# Designing an antibody Fv against an Aeromonas excisionase family protein

The target was an excisionase family protein from Aeromonas: MHQKVVVMERPSWVLPRVLGEMFGYTEKAISEKRKKGQLIEGVHYKLAPDGKYVYHWRRYEDWLTGTKN

The starting Fv, with heavy and light chains each numbered sequentially: VH: QVQLVESGGGVVQPGRSLRLSCASSGFTFSSSNMHWVRQPPGKGLEWVAFITSYFGLQYYSDSVKGRFTISRDNSKNTVYLQMNSLRAEDTALYYCARHRVDFSGQRLYFYWGQGTLVTVSS VL: EIVLTQSPSSLSASVQDRVTITCRASQVINGELAWFQQKPGKAPKLLIYAADNLQSGVPSRFRGSGSGTDFTLTISSLQPEDFATYYCQQSQRVPRTFGGGTKVDIK

Here is the predicted structure of the unmutated complex.
């Protein structure tokens, strides 16, 4: 029963809905953090070629907890 | 309907350990984020701990970090709080809470249990 | 951590009064501020999330407002069932924190 703990298929970059599910935020709440300059482009989020924002969930966690400022 | 039932509270001496359980029904437990929130008698609310549905990431208030451990067992629809090195200031009614986001309407929900009382006294 | 200061700590009001409760944060919050109602012997109940979003099933006399560091819960016409203690909570950062509470009593 090991492989799920070391799931190498876990995406680093996730859509706002997935990020919101992870941490308990609405998509609007996440977009407001981006719009208000709380998150850094290229670090916490980026604009994908299809025009949708994607978020790095581990770096977002670091921001949320203040552990890697 | 959502139900959350806390158990495992009681009277213990300082320095001892206690394990709280929160059994749940009426929702998809494996996709829910879960919290412990405590309220000392006659006082306000204090957030204690949070465990995510995705990856089971664990977060704690500074007052309990290093002493308490939140965990979940999705097969039993249960969240736990292992409380070690208990102190008098840990005396409180301990609530379990379910935190859910409904993305179809971009709405946020919180559901609470009734609480289980922990008393730490010599 | 983000400290939330609620004002007043208690108030007395009559049915039909307009009641205003404030919550001030020690740091800027991007609207990640919730309001909970708690009656004696009961678990808290979510009223407002994300500063100004009314939770499903909560009467429209409740209104949340504010931004930055200053947030307000307003009850436009107080009803007998609204006598309770109200708490704000921020979820902008971990650890989550609550305000000290505001007790609303009948005059």
């Amino acid at each position: 029963m090991h492989q799920k703990v070391v799931v190498m298929e876990r995406p680093s970059w996730v859509l706002p809905r997935v990020l919101g599910e992870m941490f308990g935020y609405t998509e609007k709440a996440i977009s407001e953090k981006r719009k208000k300059g709380q998150l850094i482009e290229g670090v916490h989020y980026k604009l994908a070629p299809d025009g949708k924002y994607v978020y790095h969930w581990r770096r977002y966690e670091d921001w949320l907890t203040g552990t890697k400022n | 309907q959502v139900q959350l039932v806390e158990s495992g509270g009681g009277v213990v001496q300082p320095g001892r350990s206690l394990r709280l359980s929160c059994a749940s029904s009426g929702f998809t437990f494996s996709s829910s984020n879960m919290h412990w929130v405590r309220q000392p008698p006659g006082k306000g609310l204090e957030w204690v701990a949070f465990i995510t549905s995705y990856f089971g990431l664990q977060y704690y208030s500074d007052s309990v970090k290093g002493r308490f451990t939140i965990s979940r067992d999705n097969s039993k629809n249960t969240v736990y709080l292992q409380m070690n090195s208990l102190r008098a200031e840990d005396t409180a009614l301990y609530y379990c809470a379910r935190h859910r986001v409904d993305f179809s309407g971009q709405r946020l929900y919180f559901y609470w249990g009734q609480g289980t009382l922990v008393t730490v006294s010599s | 951590e983000i400290v939330l200061t609620q004002s007043p700590s208690s108030l007395s009001a009559s049915v039909q009064d307009r009641v205003t409760i404030t919550c001030r944060a020690s740091q800027v919050i991007n609207g990640e501020l919730a309001w909970f109602q708690q009656k004696p012997g009961k678990a808290p109940k979510l009223l407002i999330y994300a500063a100004d979003n009314l939770q499903s099933g909560v009467p429209s006399r409740f209104r949340g407002s504010g931004s930055g560091t200053d947030f307000t819960l307003t009850i436009s016409s107080l009803q007998p069932e609204d006598f309770a203690t109200y708490y704000c909570q921020q979820s902008q950062r971990v650890p989550r924190t609550f305000g000290g509470g505001t007790k609303v009593d009948i005059k």

All structures and binding effects here were computed rather than measured, and may be mistaken.

## Heavy CDR2 and the light-chain loops

Round 1 made heavy Phe55Trp/light Gln92His. Heavy Phe55 lay against target Arg10, Met22 and Trp57, while light Gln92 touched target Trp63 and hydrogen-bonded to target Gln38. In this mutant, predicted binding was greatly enhanced, and it became the running best. The tryptophan added target Pro11 to the old contacts, and the histidine settled against target Lys33 and Trp63. Either ring might have improved the fit; this round could not separate them.

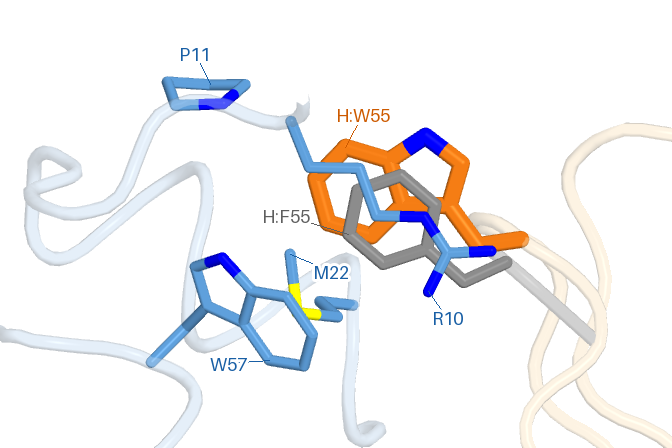
Heavy Phe55Trp, with the old side chain gray, the new one orange, and target Arg10, Pro11, Met22 and Trp57 blue. Only one of the repeated predictions is pictured each time, with dashes for its possible hydrogen bonds; a bond that most other predictions lack is treated as absent in the text.

Round 2 tried light Arg93Lys/Val94Gly. The arginine rested on target Trp63 and hydrogen-bonded to its backbone; the valine touched target Leu64 and Thr65, sharing a backbone hydrogen bond with the former. If these substitutions were made, binding would probably be severely compromised. No reliable bound arrangement emerged. Glycine may have removed packing and loosened the loop, though lysine could also have contributed.

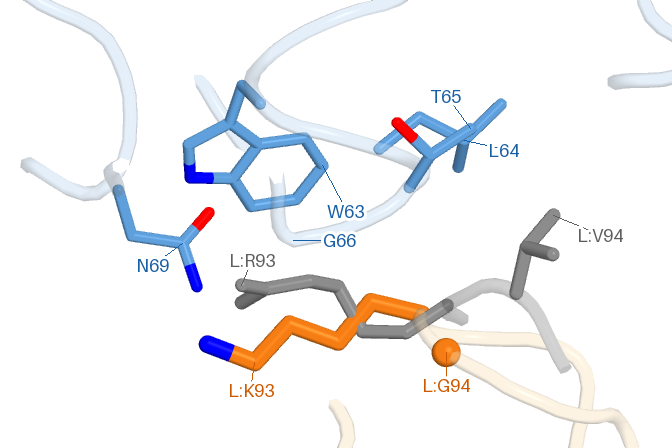
Light Arg93Lys/Val94Gly with target Trp63, Leu64 and Thr65.

Round 3 introduced light Val28Ser/Asn30Leu/Glu32Asn/Ser91Lys. The valine grazed target Gln38, and the asparagine hydrogen-bonded to it while touching target Lys36. The glutamate met target Ala29 and formed a salt bridge with target Lys33; the serine backbone bonded to target Tyr25. All told, the variant was predicted to bind far more weakly, and could not be placed with confidence. Removing an acid and adding a base near target lysines was one plausible cause.

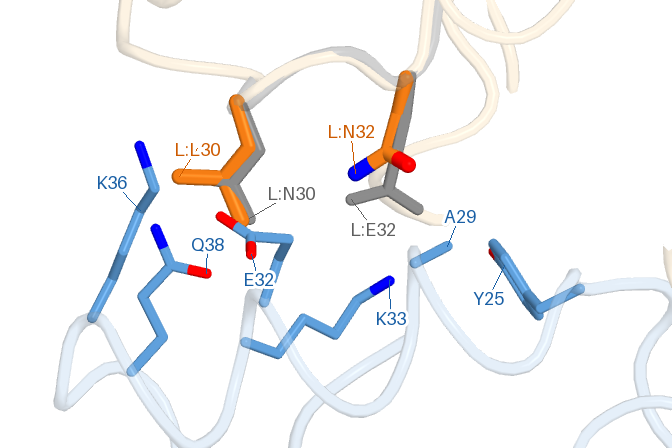
Light Asn30Leu/Glu32Asn laid onto the earlier design's pose, with target Ala29, Lys33, Lys36 and Gln38.

Round 4 made light Asn30Tyr alone, at the position beside target Lys36 and Gln38. Modelled binding of the mutant was sharply diminished. Tyrosine touched both residues but lacked the hydrogen bond to target Gln38. Light Glu32 also lost target Ala29, and light His92 lost target Lys33, suggesting that the bulky ring disturbed its neighbours.

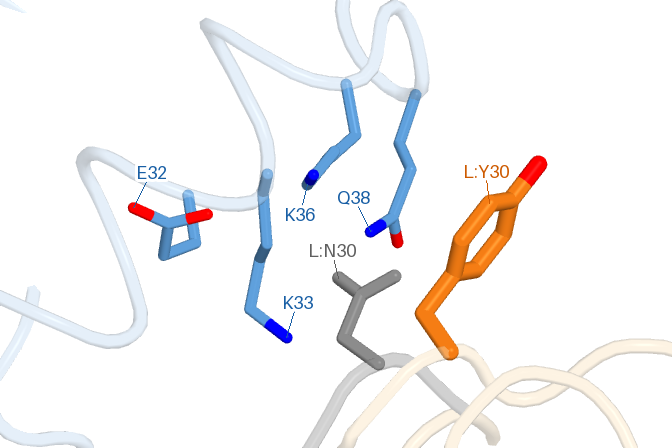
Light Asn30Tyr with target Glu32, Lys33, Lys36 and Gln38.

## The CDR3 loops

Round 5 tested heavy Phe103Glu, where the ring only brushed target Arg17 in the running best. With this substitution, binding would probably be essentially untouched, and it was not kept. Glutamate likewise only skimmed the arginine. Opposite charges apparently gained little when they formed no salt bridge.

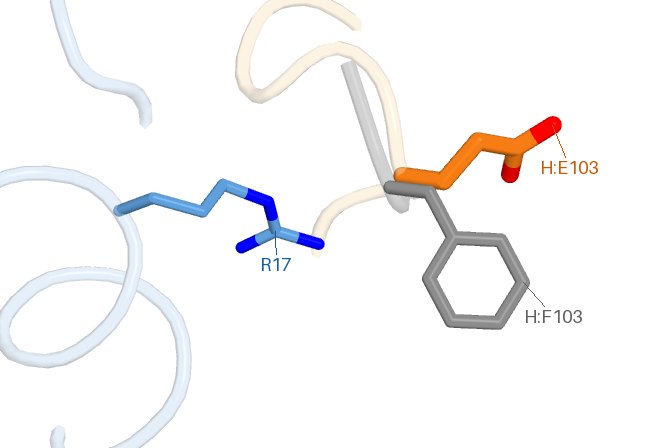
Heavy Phe103Glu beside target Arg17.

Round 6 made light Ser91Ile, at a residue whose backbone hydrogen-bonded to target Tyr25. Overall, the variant was predicted to bind more strongly, and it became the running best. Isoleucine kept the bond and also packed against the tyrosine, probably offering the ring a better nonpolar partner. Elsewhere, heavy Ser53 gained a hydrogen bond to the backbone of target Glu21.

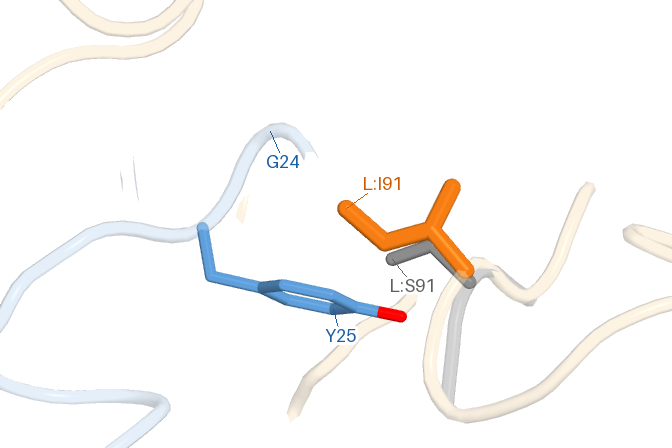
Light Ser91Ile with target Gly24 and Tyr25.

Round 7 tried light Arg93Ala, replacing the side chain that lay on target Trp63 and bonded to its backbone. The mutant's computed binding was diminished. Alanine kept neither interaction and made only glancing contact with target Tyr25 and Leu64. Arginine's long stem and hydrogen-bonding tip seemed well suited to this site.

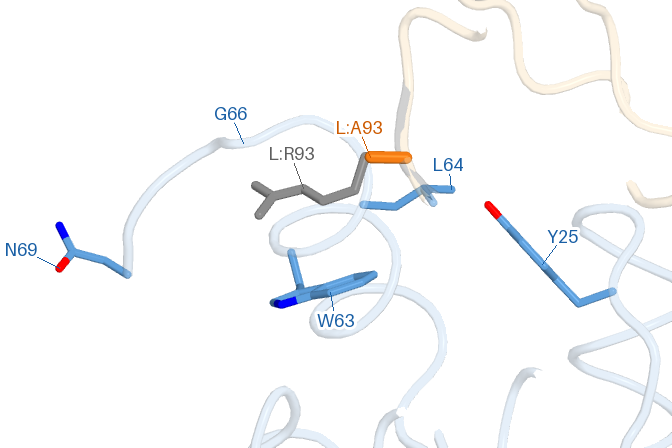
Light Arg93Ala with target Tyr25, Trp63 and Leu64.

## Heavy CDR2 and light CDR3

Round 8 combined heavy Ser53Glu with light His92Asp/Arg93Lys/Val94Ile. The serine bonded to the backbone of target Glu21, the histidine touched target Lys33 and Trp63, and the arginine and valine held target Trp63 through Thr65. Were all four made, binding would probably be badly compromised. The glutamate found no stable partner, perhaps repelled by target Glu21. The aspartate formed a salt bridge with target Lys33 but left target Trp63, the lysine lost arginine's hydrogen bond, and the isoleucine matched valine's contacts. The new salt bridge apparently could not offset the combined losses.

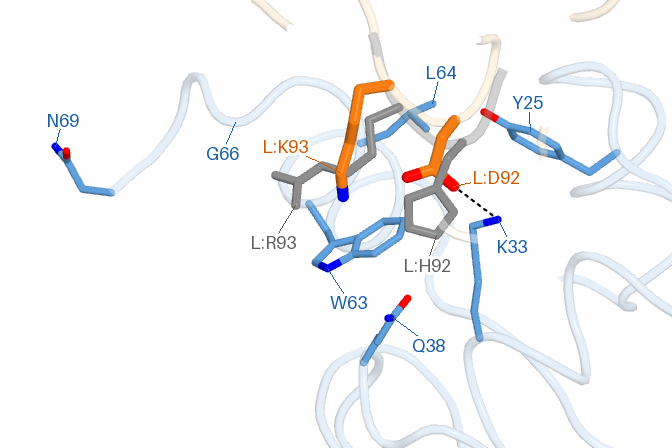
Light His92Asp/Arg93Lys with target Tyr25, Lys33, Trp63 and Leu64.

Round 9 made the reversion heavy Trp55Phe, where tryptophan covered target Arg10, Pro11, Met22 and Trp57. On balance, the variant was expected to bind about as well, and tryptophan stayed. Phenylalanine reached all of these but the proline, so either aromatic ring seemed sufficient. This pointed to light His92 as the likelier source of the gain in round 1.

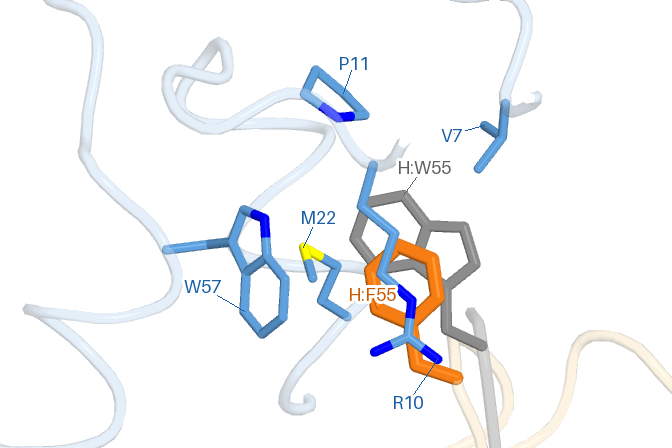
Heavy Trp55Phe with target Arg10, Pro11, Met22 and Trp57.

Round 10 tested heavy Tyr54Ala/light His92Asn. The tyrosine lay across target Val18, Glu21 and Met22 and hydrogen-bonded to the glutamate; the histidine sat against target Lys33 and Trp63. For this mutant, predicted binding was greatly diminished. Alanine retained only target Met22, and asparagine only the backbone bond to target Tyr25. Lost ring packing was the likely cost, although each site's share remained unknown.

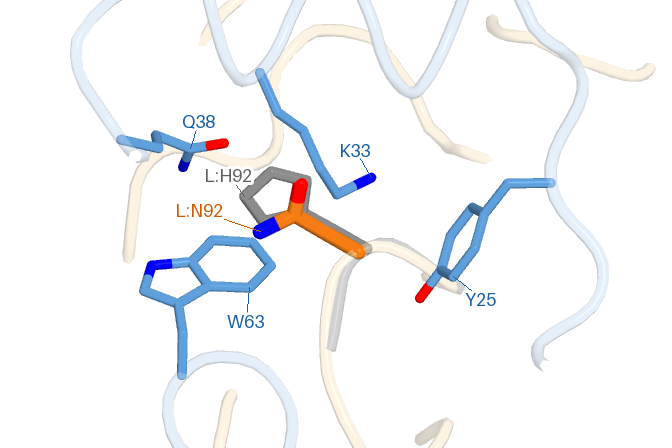
Light His92Asn with target Tyr25, Lys33, Gln38 and Trp63.

## Around the target's Gly24–Thr26 loop and its flanking helices

Round 11 made light Glu32Lys, at the residue that touched target Ala29 and paired with target Lys33. If this substitution were made, binding would probably be severely compromised. The variant had no dependable placement on the target. Reversing the charge most likely turned a salt bridge into repulsion between lysines.

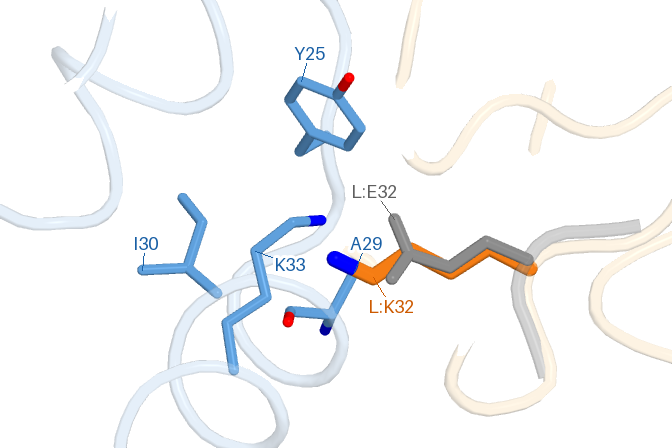
Light Glu32Lys laid onto the earlier design's pose, with target Tyr25, Ala29, Ile30 and Lys33.

Round 12 tried heavy Arg107Asn, where arginine only grazed target Thr26. All told, the variant was predicted to bind more weakly. Asparagine made the same marginal contact, so the local picture did not explain the result. The effect may have been indirect, since heavy Ser53 lost its bond to target Glu21 and heavy Val101 left target Thr26.

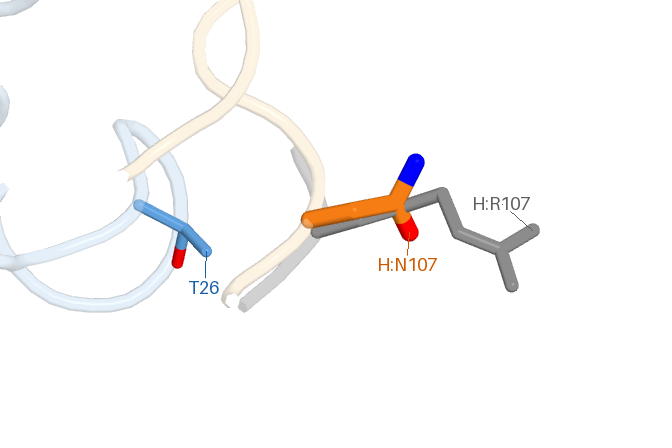
Heavy Arg107Asn beside target Thr26.

Round 13 introduced heavy Val101Gly, at a valine nestled against target Glu21, Tyr25 and Thr26. Expected binding of the mutant was sharply diminished. Glycine merely brushed target Gly24, and heavy Phe50 and Thr52 both lost target Phe23. Valine probably filled space against the target loop while also steadying heavy CDR3.

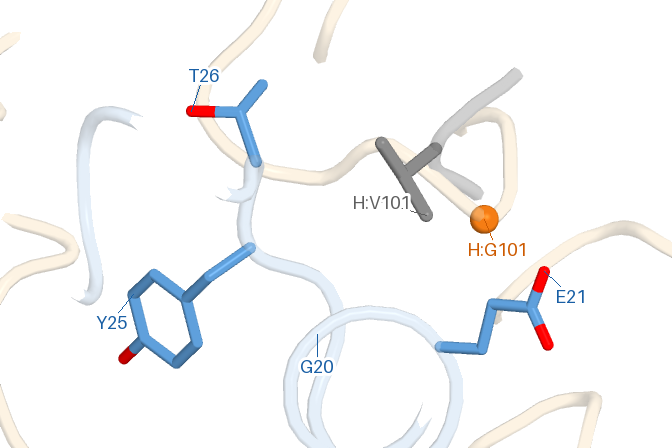
Heavy Val101Gly with target Gly20, Glu21, Tyr25 and Thr26.

Round 14 combined heavy Asn33Phe/Thr52Ser/Gln106Asp with light Arg96Trp. The asparagine bonded to the backbone of target Met22, the threonine touched target Phe23, and the glutamine skimmed target Thr26 and Glu27. The arginine hydrogen-bonded to target Tyr25 and the backbone of target Phe23. With these substitutions, binding would probably be improved, and the variant became the running best.

The phenylalanine spread over target Glu21 through Gly24. The aspartate touched target Thr26 and Lys28 and bonded to the backbone of target Glu27 and Lys28, at the start of a helix, where free amide groups generally welcome a carboxylate. The serine scarcely reached target Met22, and the tryptophan kept a bond to target Tyr25. Broader packing and helix capping were plausible reasons, but no substitution was tested separately.

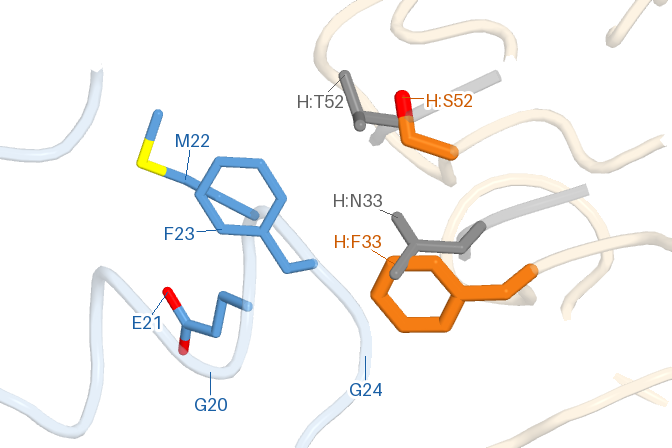
Heavy Asn33Phe/Thr52Ser with target Glu21, Met22, Phe23 and Gly24.

Round 15 paired heavy Trp55Asp/His99Gln with light Ile91Ser/Arg93Lys. The tryptophan lay on target Arg10 and Met22, and the isoleucine backbone bonded to target Tyr25. The histidine and arginine touched target Gly24 and Trp63 respectively, each bonding to its partner's backbone. Altogether, the variant was predicted to bind far more weakly, and no trustworthy complex was obtained. Lost nonpolar surface and disturbed hydrogen bonds could both have contributed.

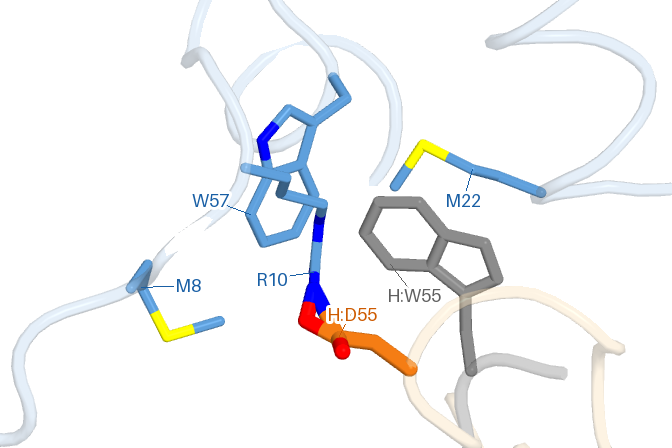
Heavy Trp55Asp with target Met8, Arg10, Met22 and Trp57.

## The whole interface

The overall best came from round 14 and carried heavy Asn33Phe/Thr52Ser/Phe55Trp/Gln106Asp and light Ser91Ile/Gln92His/Arg96Trp. It was predicted to bind far better than the starting design, through a confidently modelled interface.

Its sequence was: VH: QVQLVESGGGVVQPGRSLRLSCASSGFTFSSSFMHWVRQPPGKGLEWVAFISSYWGLQYYSDSVKGRFTISRDNSKNTVYLQMNSLRAEDTALYYCARHRVDFSGDRLYFYWGQGTLVTVSS VL: EIVLTQSPSSLSASVQDRVTITCRASQVINGELAWFQQKPGKAPKLLIYAADNLQSGVPSRFRGSGSGTDFTLTISSLQPEDFATYYCQQIHRVPWTFGGGTKVDIK

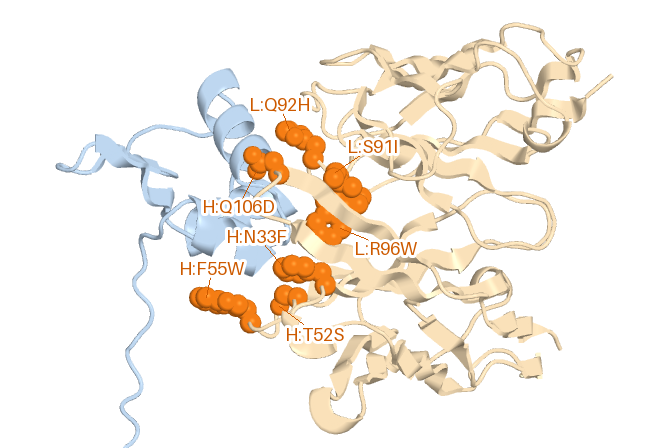
The final complex, with the target pale blue, the binder pale orange, and side chains differing from the start as orange spheres.

The predictions favored a binder that enclosed the target's Gly24–Thr26 loop, with branched nonpolar side chains at heavy 101 and light 91 and a hydrogen-bonding histidine retained at heavy 99. Around target Lys33 and Gln38, they favored an acid at light 32 and a small polar residue at light 30. Along target Trp63 to Thr65, they preferred light His92 and Arg93, with valine retained at light 94. An aromatic at heavy 33 and an aspartate at heavy 106 were favored as a group with heavy Ser52 and light Trp96. Aromatic residues appeared to suit heavy 54 and 55, the latter accepting either ring tested, while heavy 103 tolerated glutamate.

The predictions argued against a positive charge at light 32, a bulky ring at light 30, and shortening light Arg93, heavy Val101 or heavy Arg107. Lysine at light 93 also called for caution: it appeared only in variants predicted to bind far worse, though always alongside other substitutions.